Designing a nanobody against an antibiotic biosynthesis monooxygenase

The target is an antibiotic biosynthesis monooxygenase from Gammaproteobacteria.

Target sequence: MAVHVLLESKIKSGQADQAIAFIQQNLDNVRSFDGCSQVKVLFDEPKQTMLFDEIWNSPDHHQRYIESISKSGVMATLVGFLEAPPTVSYLYPSAL

Starting nanobody, numbered sequentially along its chain: EVQLVESGGGLVQAGGSLRLSCVASGITSNPIQVAWYRQPPGNERDWVATIFVDVTFAADSVKGRFTVSRDNAKNTLYLQMNSLEPEDTATYYCWDEQNRIWGQGTLVTVSS

All structures and outcomes here are model predictions, not laboratory measurements.

Q: The first design changes the nanobody's asparagine 30 to threonine in CDR1, and valine 53 to isoleucine and phenylalanine 57 to proline in CDR2. On the target, Asn30 hydrogen-bonds to Gln63 through backbone, Val53 touches Ile66, and Phe57 covers Val79, Ala84 and Pro85. How does it fare?

A: It is expected to reduce affinity sharply, so the starting nanobody remains the current lead. No reliable complex emerges. Proline may distort the backbone as well as remove a broad ring, but the three effects cannot be separated.

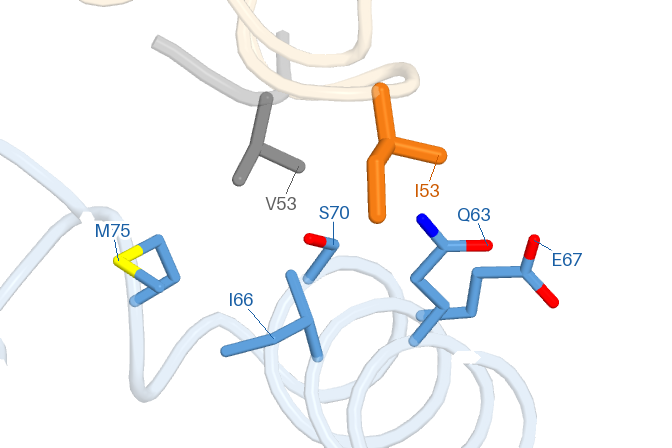
Valine 53 to isoleucine near target Gln63, Ile66 and Met75, with the old side chain gray, the new one orange and target residues blue. The close-ups each come from a single predicted structure, whose polar contacts are dashed; the text goes by what most predictions agree on, which may be fewer bonds.

Q: Binder Asp54 hydrogen-bonds to target Ser70, and Gln98 in CDR3 rests against target Tyr90. What follows from aspartate 54 to glutamate and glutamine 98 to valine?

A: The pair is expected to enhance affinity and becomes the current lead. Glu54 keeps the bond and also leans on Ser70, while Val98 touches both Val88 and Tyr90. Binder Ile32 and Gln33 lose their packing with Val88. Valine plausibly suits this nonpolar target strand, though either mutation could be responsible.

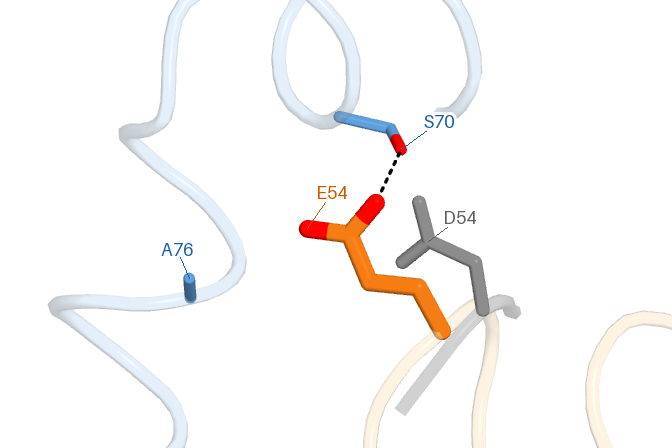
Aspartate 54 to glutamate beside target Ser70 and Ala76.

Q: Binder Gln33 hydrogen-bonds to the backbone of target Pro86, and Phe52 nestles among target Leu7, Met75, Val79, Pro86 and Val88. What about glutamine 33 to serine with phenylalanine 52 to tyrosine?

A: Predicted affinity rises, and both mutations are kept. Ser33 only grazes Val88, and Tyr52 retains Met75, Val79 and Pro86. The sparser contacts do not explain the gain.

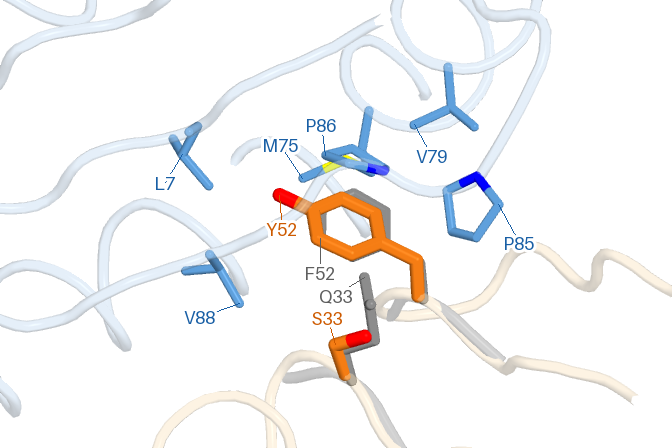
Phenylalanine 52 to tyrosine and glutamine 33 to serine near target Met75, Pro86 and Val88.

Q: The next design changes serine 29 to leucine, proline 31 to isoleucine, glutamate 54 to aspartate and asparagine 99 to histidine. Ser29 hydrogen-bonds to target Gln63, Glu54 bonds to Ser70 and touches Met75, and the other two make no lasting contact. What happens?

A: These mutations are expected to enhance affinity, and all enter the current lead. Ile31 lies along the target helix at Gln63, Ile66 and Glu67, Asp54 keeps the Ser70 bond, and Leu29 and His99 have no stable partner. Binder Ile32 gains target Ile66 and Val88, and binder Val55 gains Ala76. The added nonpolar packing is a likely contributor.

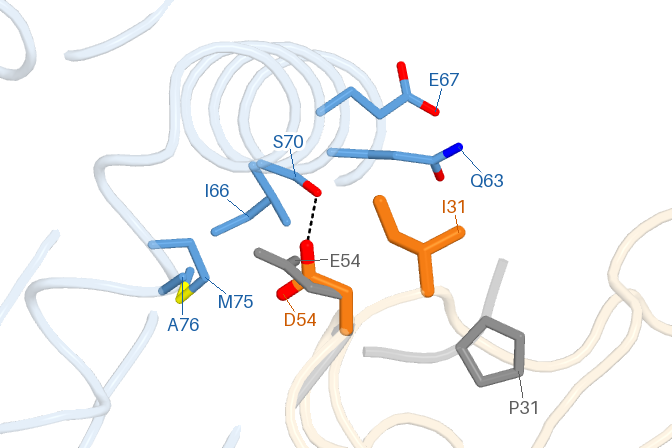
Glutamate 54 to aspartate and proline 31 to isoleucine near target Gln63, Ile66, Glu67 and Ser70.

Q: Tyr52 and Phe57 flank target Val79, while binder Glu97 touches target Val88 and hydrogen-bonds to its backbone. What is the effect of tyrosine 52 to phenylalanine, phenylalanine 57 to isoleucine and glutamate 97 to leucine?

A: Expected affinity falls steeply, and the lead stands. The model cannot place the nanobody with confidence. Since earlier leads carry Phe52, the lost ring at 57 and the lost polar group at 97 are likelier causes.

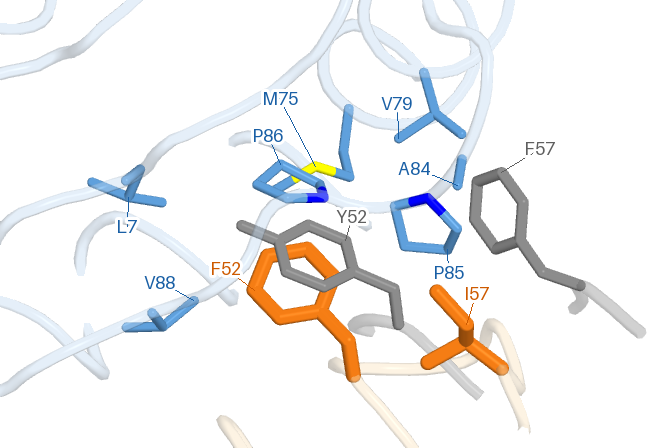
Tyrosine 52 to phenylalanine and phenylalanine 57 to isoleucine near target Met75, Val79 and Pro85.

Q: Ile31 meets target Gln63, Ile66 and Glu67, and Phe57 spans target Val79, Ala84 and Pro85. How do isoleucine 31 to glutamine and phenylalanine 57 to isoleucine compare?

A: They are expected to reduce affinity greatly and are dropped. Gln31 holds only Gln63, and Ile57 misses Ala84, which binder Trp47 picks up. Binder Val53 and Val55 lose Met75 and Val79, respectively, suggesting a general loosening of the nonpolar fit.

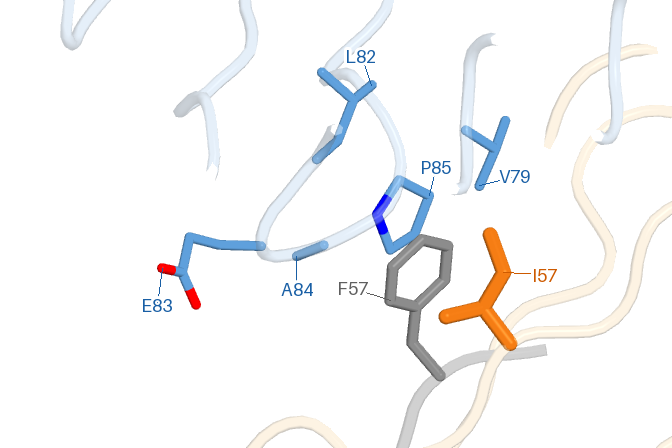
Phenylalanine 57 to isoleucine beside target Val79, Ala84 and Pro85.

Q: Ile32 contacts target Ile66, Val88 and Tyr90, while Val34 has no steady partner on the target. What do isoleucine 32 to leucine and valine 34 to leucine do?

A: Predicted affinity is about unchanged, so the lead stays. Leu32 keeps Ile66 and Val88 but not Tyr90, Leu34 remains out of contact, and binder Val55 loses Ala76. Side chains this similar seem to serve about equally.

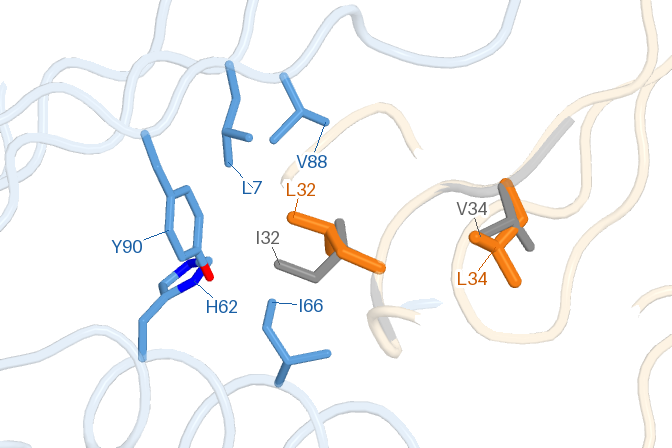
Isoleucine 32 to leucine and valine 34 to leucine, with target Ile66, Val88 and Tyr90.

Q: Val98 sits against target Val88 and Tyr90, and Arg100 hydrogen-bonds to target Ser89. What comes of valine 98 to threonine and arginine 100 to lysine?

A: A large loss of affinity is expected, and neither is kept. Thr98 touches only Tyr90, Lys100 bonds to the Val88 backbone instead of Ser89, and binder Ile32 gains His62. Threonine's hydroxyl may suit the nonpolar surface poorly, and lysine has fewer hydrogen-bond donors than arginine.

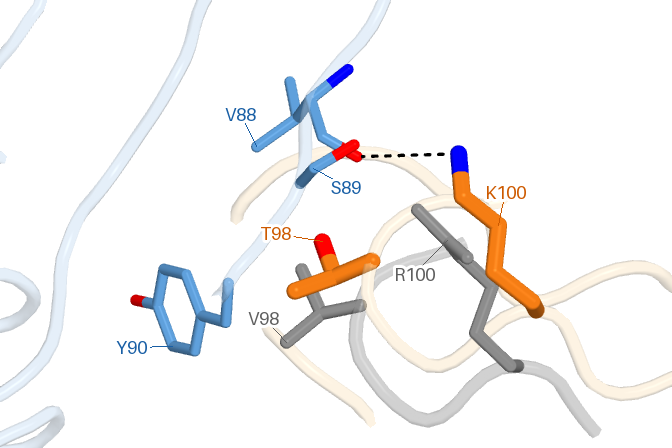
Valine 98 to threonine and arginine 100 to lysine along target Val88, Ser89 and Tyr90.

Q: Consider isoleucine 32 to alanine, tyrosine 52 to glutamate, valine 55 to tyrosine and phenylalanine 57 to serine. The old residues cover nonpolar target side chains, including Ile66, Met75, Ala76, Val79 and Pro85. What is the result?

A: The design is expected to reduce affinity severely and is set aside. It finds no dependable binding position, probably because it strips away packing and brings a charge to a greasy patch.

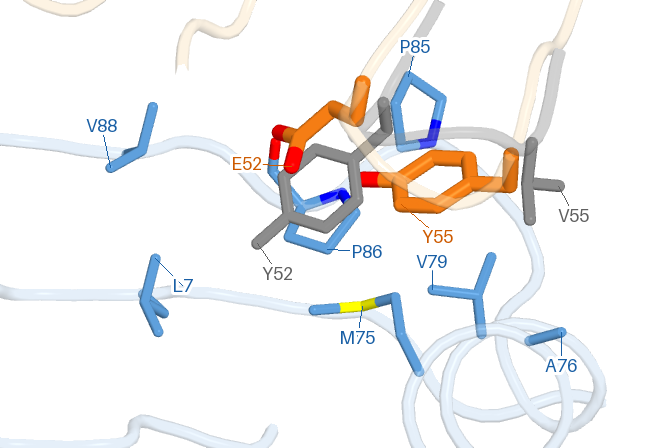
Tyrosine 52 to glutamate and valine 55 to tyrosine, overlaid on the lead's pose near target Met75, Ala76 and Val79.

Q: Ile32 touches target Ile66, Val88 and Tyr90, whereas Ala58 makes no regular contact. What about isoleucine 32 to leucine with alanine 58 to tyrosine?

A: Little change in affinity is expected, and the lead holds. Leu32 trades Tyr90 for His62. Tyr58 does not engage the target, which may be why its bulk is tolerated.

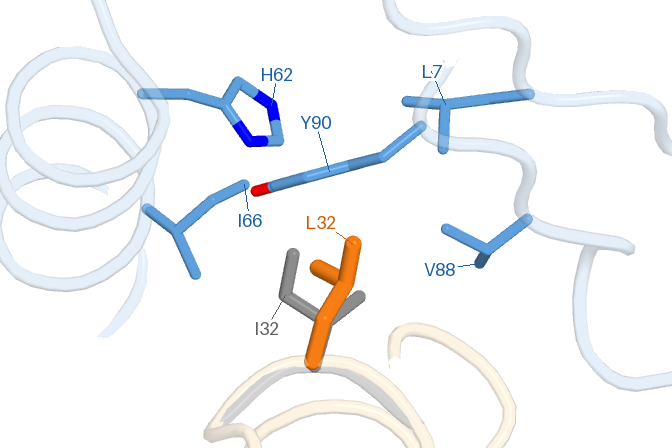
Isoleucine 32 to leucine among target His62, Ile66, Val88 and Tyr90.

Q: Tyr52 lies against target Met75, Val79 and Pro86, and Asp54 bonds to target Ser70. How do tyrosine 52 to arginine and aspartate 54 to glycine perform?

A: Predicted affinity drops heavily, and both are discarded. The complex is too uncertain to read, but arginine's charge probably fits this nonpolar site badly, and glycine may loosen the loop.

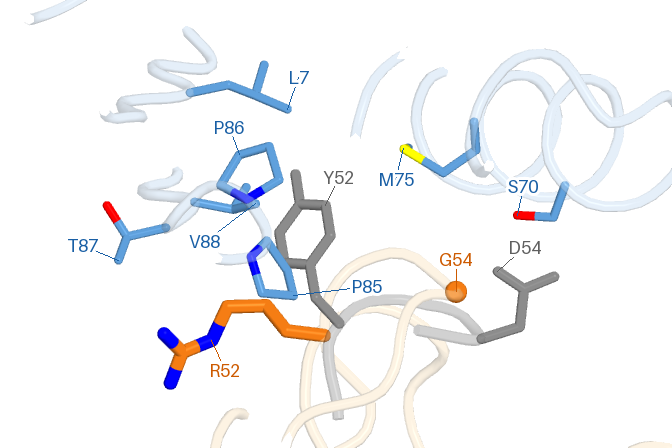
Tyrosine 52 to arginine and aspartate 54 to glycine near target Ser70, Met75 and Pro86.

Q: Next to Tyr52 and its site at target Met75, Val79 and Pro86, binder Val53 touches target Ile66 and Met75. What follows from tyrosine 52 to phenylalanine and valine 53 to alanine?

A: Affinity is expected to stay much the same, leaving the lead in place. Phe52 exchanges Val79 for Leu7, and Ala53 keeps only Met75. Binder Glu97 gains Thr87, while Asp54 loses its Ser70 bond. The ring at 52 appears to matter more than its hydroxyl.

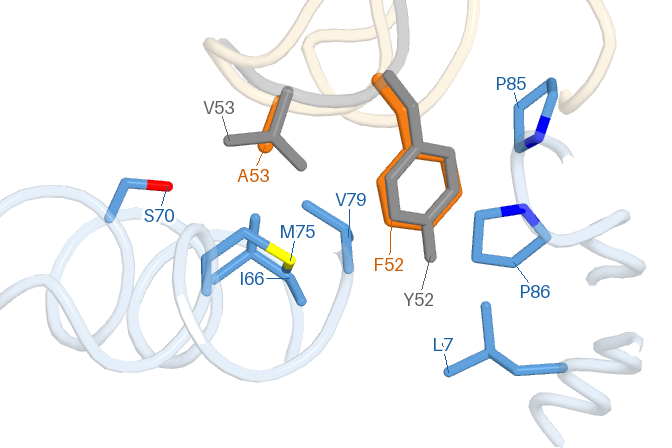
Tyrosine 52 to phenylalanine and valine 53 to alanine near target Leu7, Ile66 and Met75.

Q: Tyr52 and Phe57 pack around target Val79, and Glu97 and Val98 grip the target strand at Val88. What happens with tyrosine 52 to aspartate, phenylalanine 57 to glycine, glutamate 97 to serine and valine 98 to asparagine?

A: This set is expected to reduce affinity drastically and goes no further. No convincing complex forms, plausibly because both contact areas lose nonpolar surface at once.

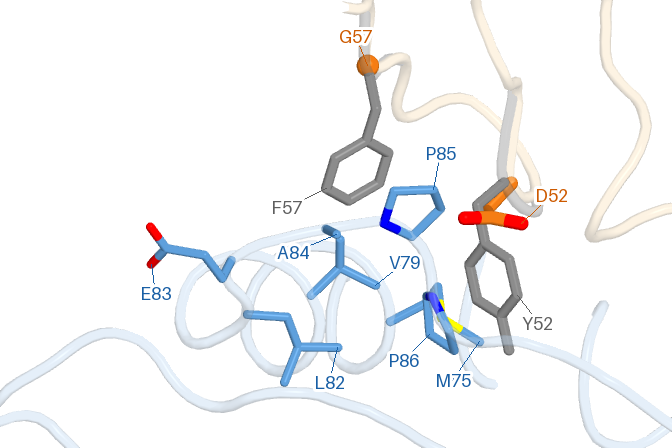
Tyrosine 52 to aspartate and phenylalanine 57 to glycine, overlaid on the lead's pose near target Met75, Val79 and Pro85.

Q: Asp54 bonds to target Ser70, and Phe57 covers target Val79, Ala84 and Pro85. What do aspartate 54 to tyrosine and phenylalanine 57 to isoleucine bring?

A: Much weaker binding is predicted, so the lead is unchanged. The nanobody's placement is unresolved. Tyrosine may crowd the helix, and isoleucine may again be a poor substitute for a flat ring.

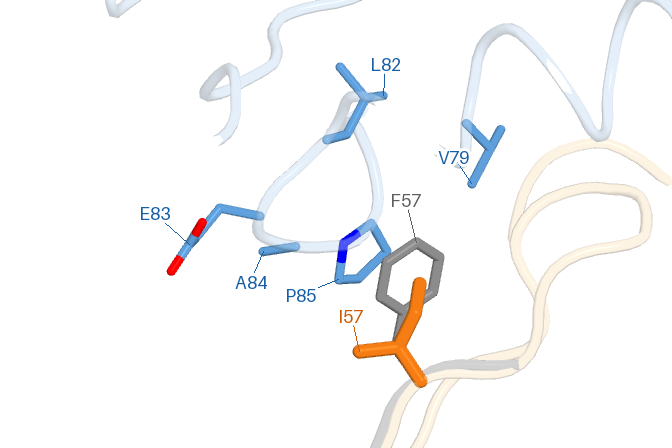
Phenylalanine 57 to isoleucine, overlaid on the lead's pose beside target Val79, Ala84 and Pro85.

Q: In CDR2, take tyrosine 52 to glutamine, valine 53 to leucine, aspartate 54 to threonine and phenylalanine 57 to leucine. The old residues reach target Ile66, Ser70, Met75, Val79 and the Ala84 to Pro86 loop. How does this fare?

A: It is expected to reduce affinity substantially and is not adopted. No trustworthy arrangement emerges. Removing both aromatic rings is a plausible cause, though no mutation is tested alone.

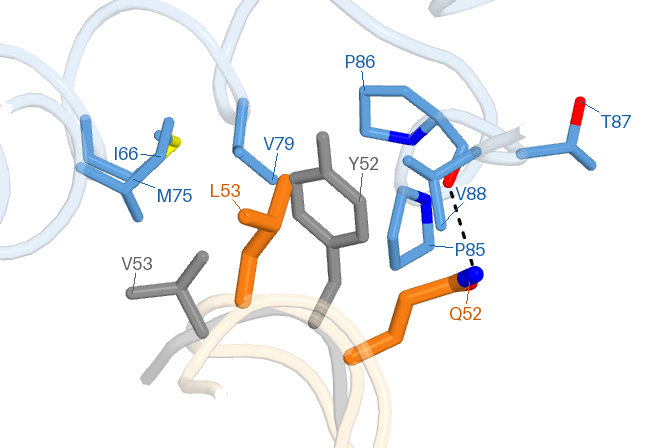
Tyrosine 52 to glutamine and valine 53 to leucine near target Ile66, Met75 and Val79.

Q: Ile32 contacts target Ile66, Val88 and Tyr90, Val34 has no steady partner, and Val53 contacts target Ile66 and Met75. What results from isoleucine 32 to leucine, valine 34 to leucine and valine 53 to alanine?

A: The combination is expected to enhance affinity and becomes the current lead. Leu32 touches Ile66 and Val88, Leu34 stays clear, Ala53 touches Met75, and Asp54 loses its Ser70 bond. The two leucines made little difference earlier, so Ala53 seems to help in this setting, though the contacts do not show why.

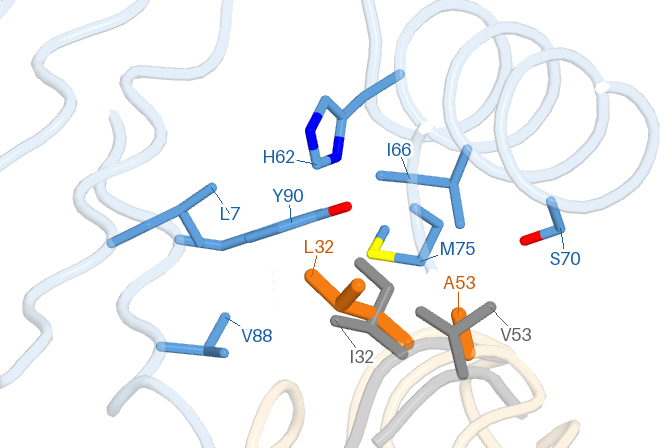
Isoleucine 32 to leucine and valine 53 to alanine near target Ile66, Met75 and Val88.

Q: Tyr52 meets target Met75, Val79 and Pro86, and Glu97 touches target Thr87 and Val88 while bonding to the Val88 backbone. What about tyrosine 52 to lysine and glutamate 97 to glutamine?

A: A steep fall in affinity is predicted, and the lead remains. No clear binding mode appears. Lysine probably suffers like the other charged residues at 52, and glutamine's share is unknown.

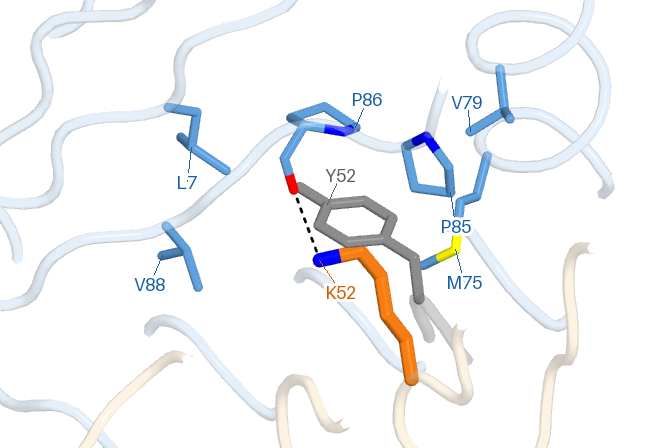
Tyrosine 52 to lysine near target Met75, Val79 and Pro86.

The best design overall is the lead that introduces Leu32, Leu34 and Ala53, and it also carries Leu29, Ile31, Ser33, Tyr52, Val98 and His99. Its interface is modelled with confidence, and it is expected to bind far more strongly than the starting nanobody.

Final sequence: EVQLVESGGGLVQAGGSLRLSCVASGITLNILSLAWYRQPPGNERDWVATIYADVTFAADSVKGRFTVSRDNAKNTLYLQMNSLEPEDTATYYCWDEVHRIWGQGTLVTVSS

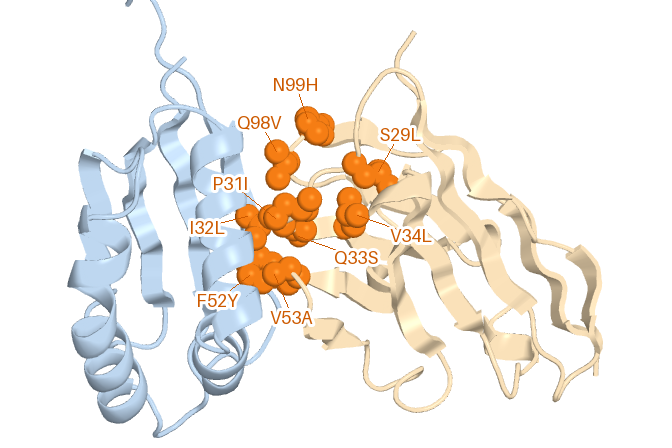
The final complex, with the target pale blue, the nanobody pale orange and side chains that differ from the start as orange spheres.

Against this target, the predictions favor a largely nonpolar interface. The binder's aromatic residues, tyrosine or phenylalanine at 52 and phenylalanine at 57, cover target Met75, Val79 and the Ala84 to Pro86 loop, supported by binder Trp47, Thr50, Val55 and a small side chain at 53. Aliphatic residues at binder 31 and 32 suit the surface around target Ile66. Along the target's Thr87 to Tyr90 strand, the favored CDR3 combines nonpolar Val98 with hydrogen bonds from Glu97 and Arg100, whereas the bond to target Ser70 appears dispensable. The predictions disfavor charged or non-aromatic residues at binder 52, loss of the ring at 57, and replacement of Glu97 or Arg100, although each of these changes is seen only alongside other mutations.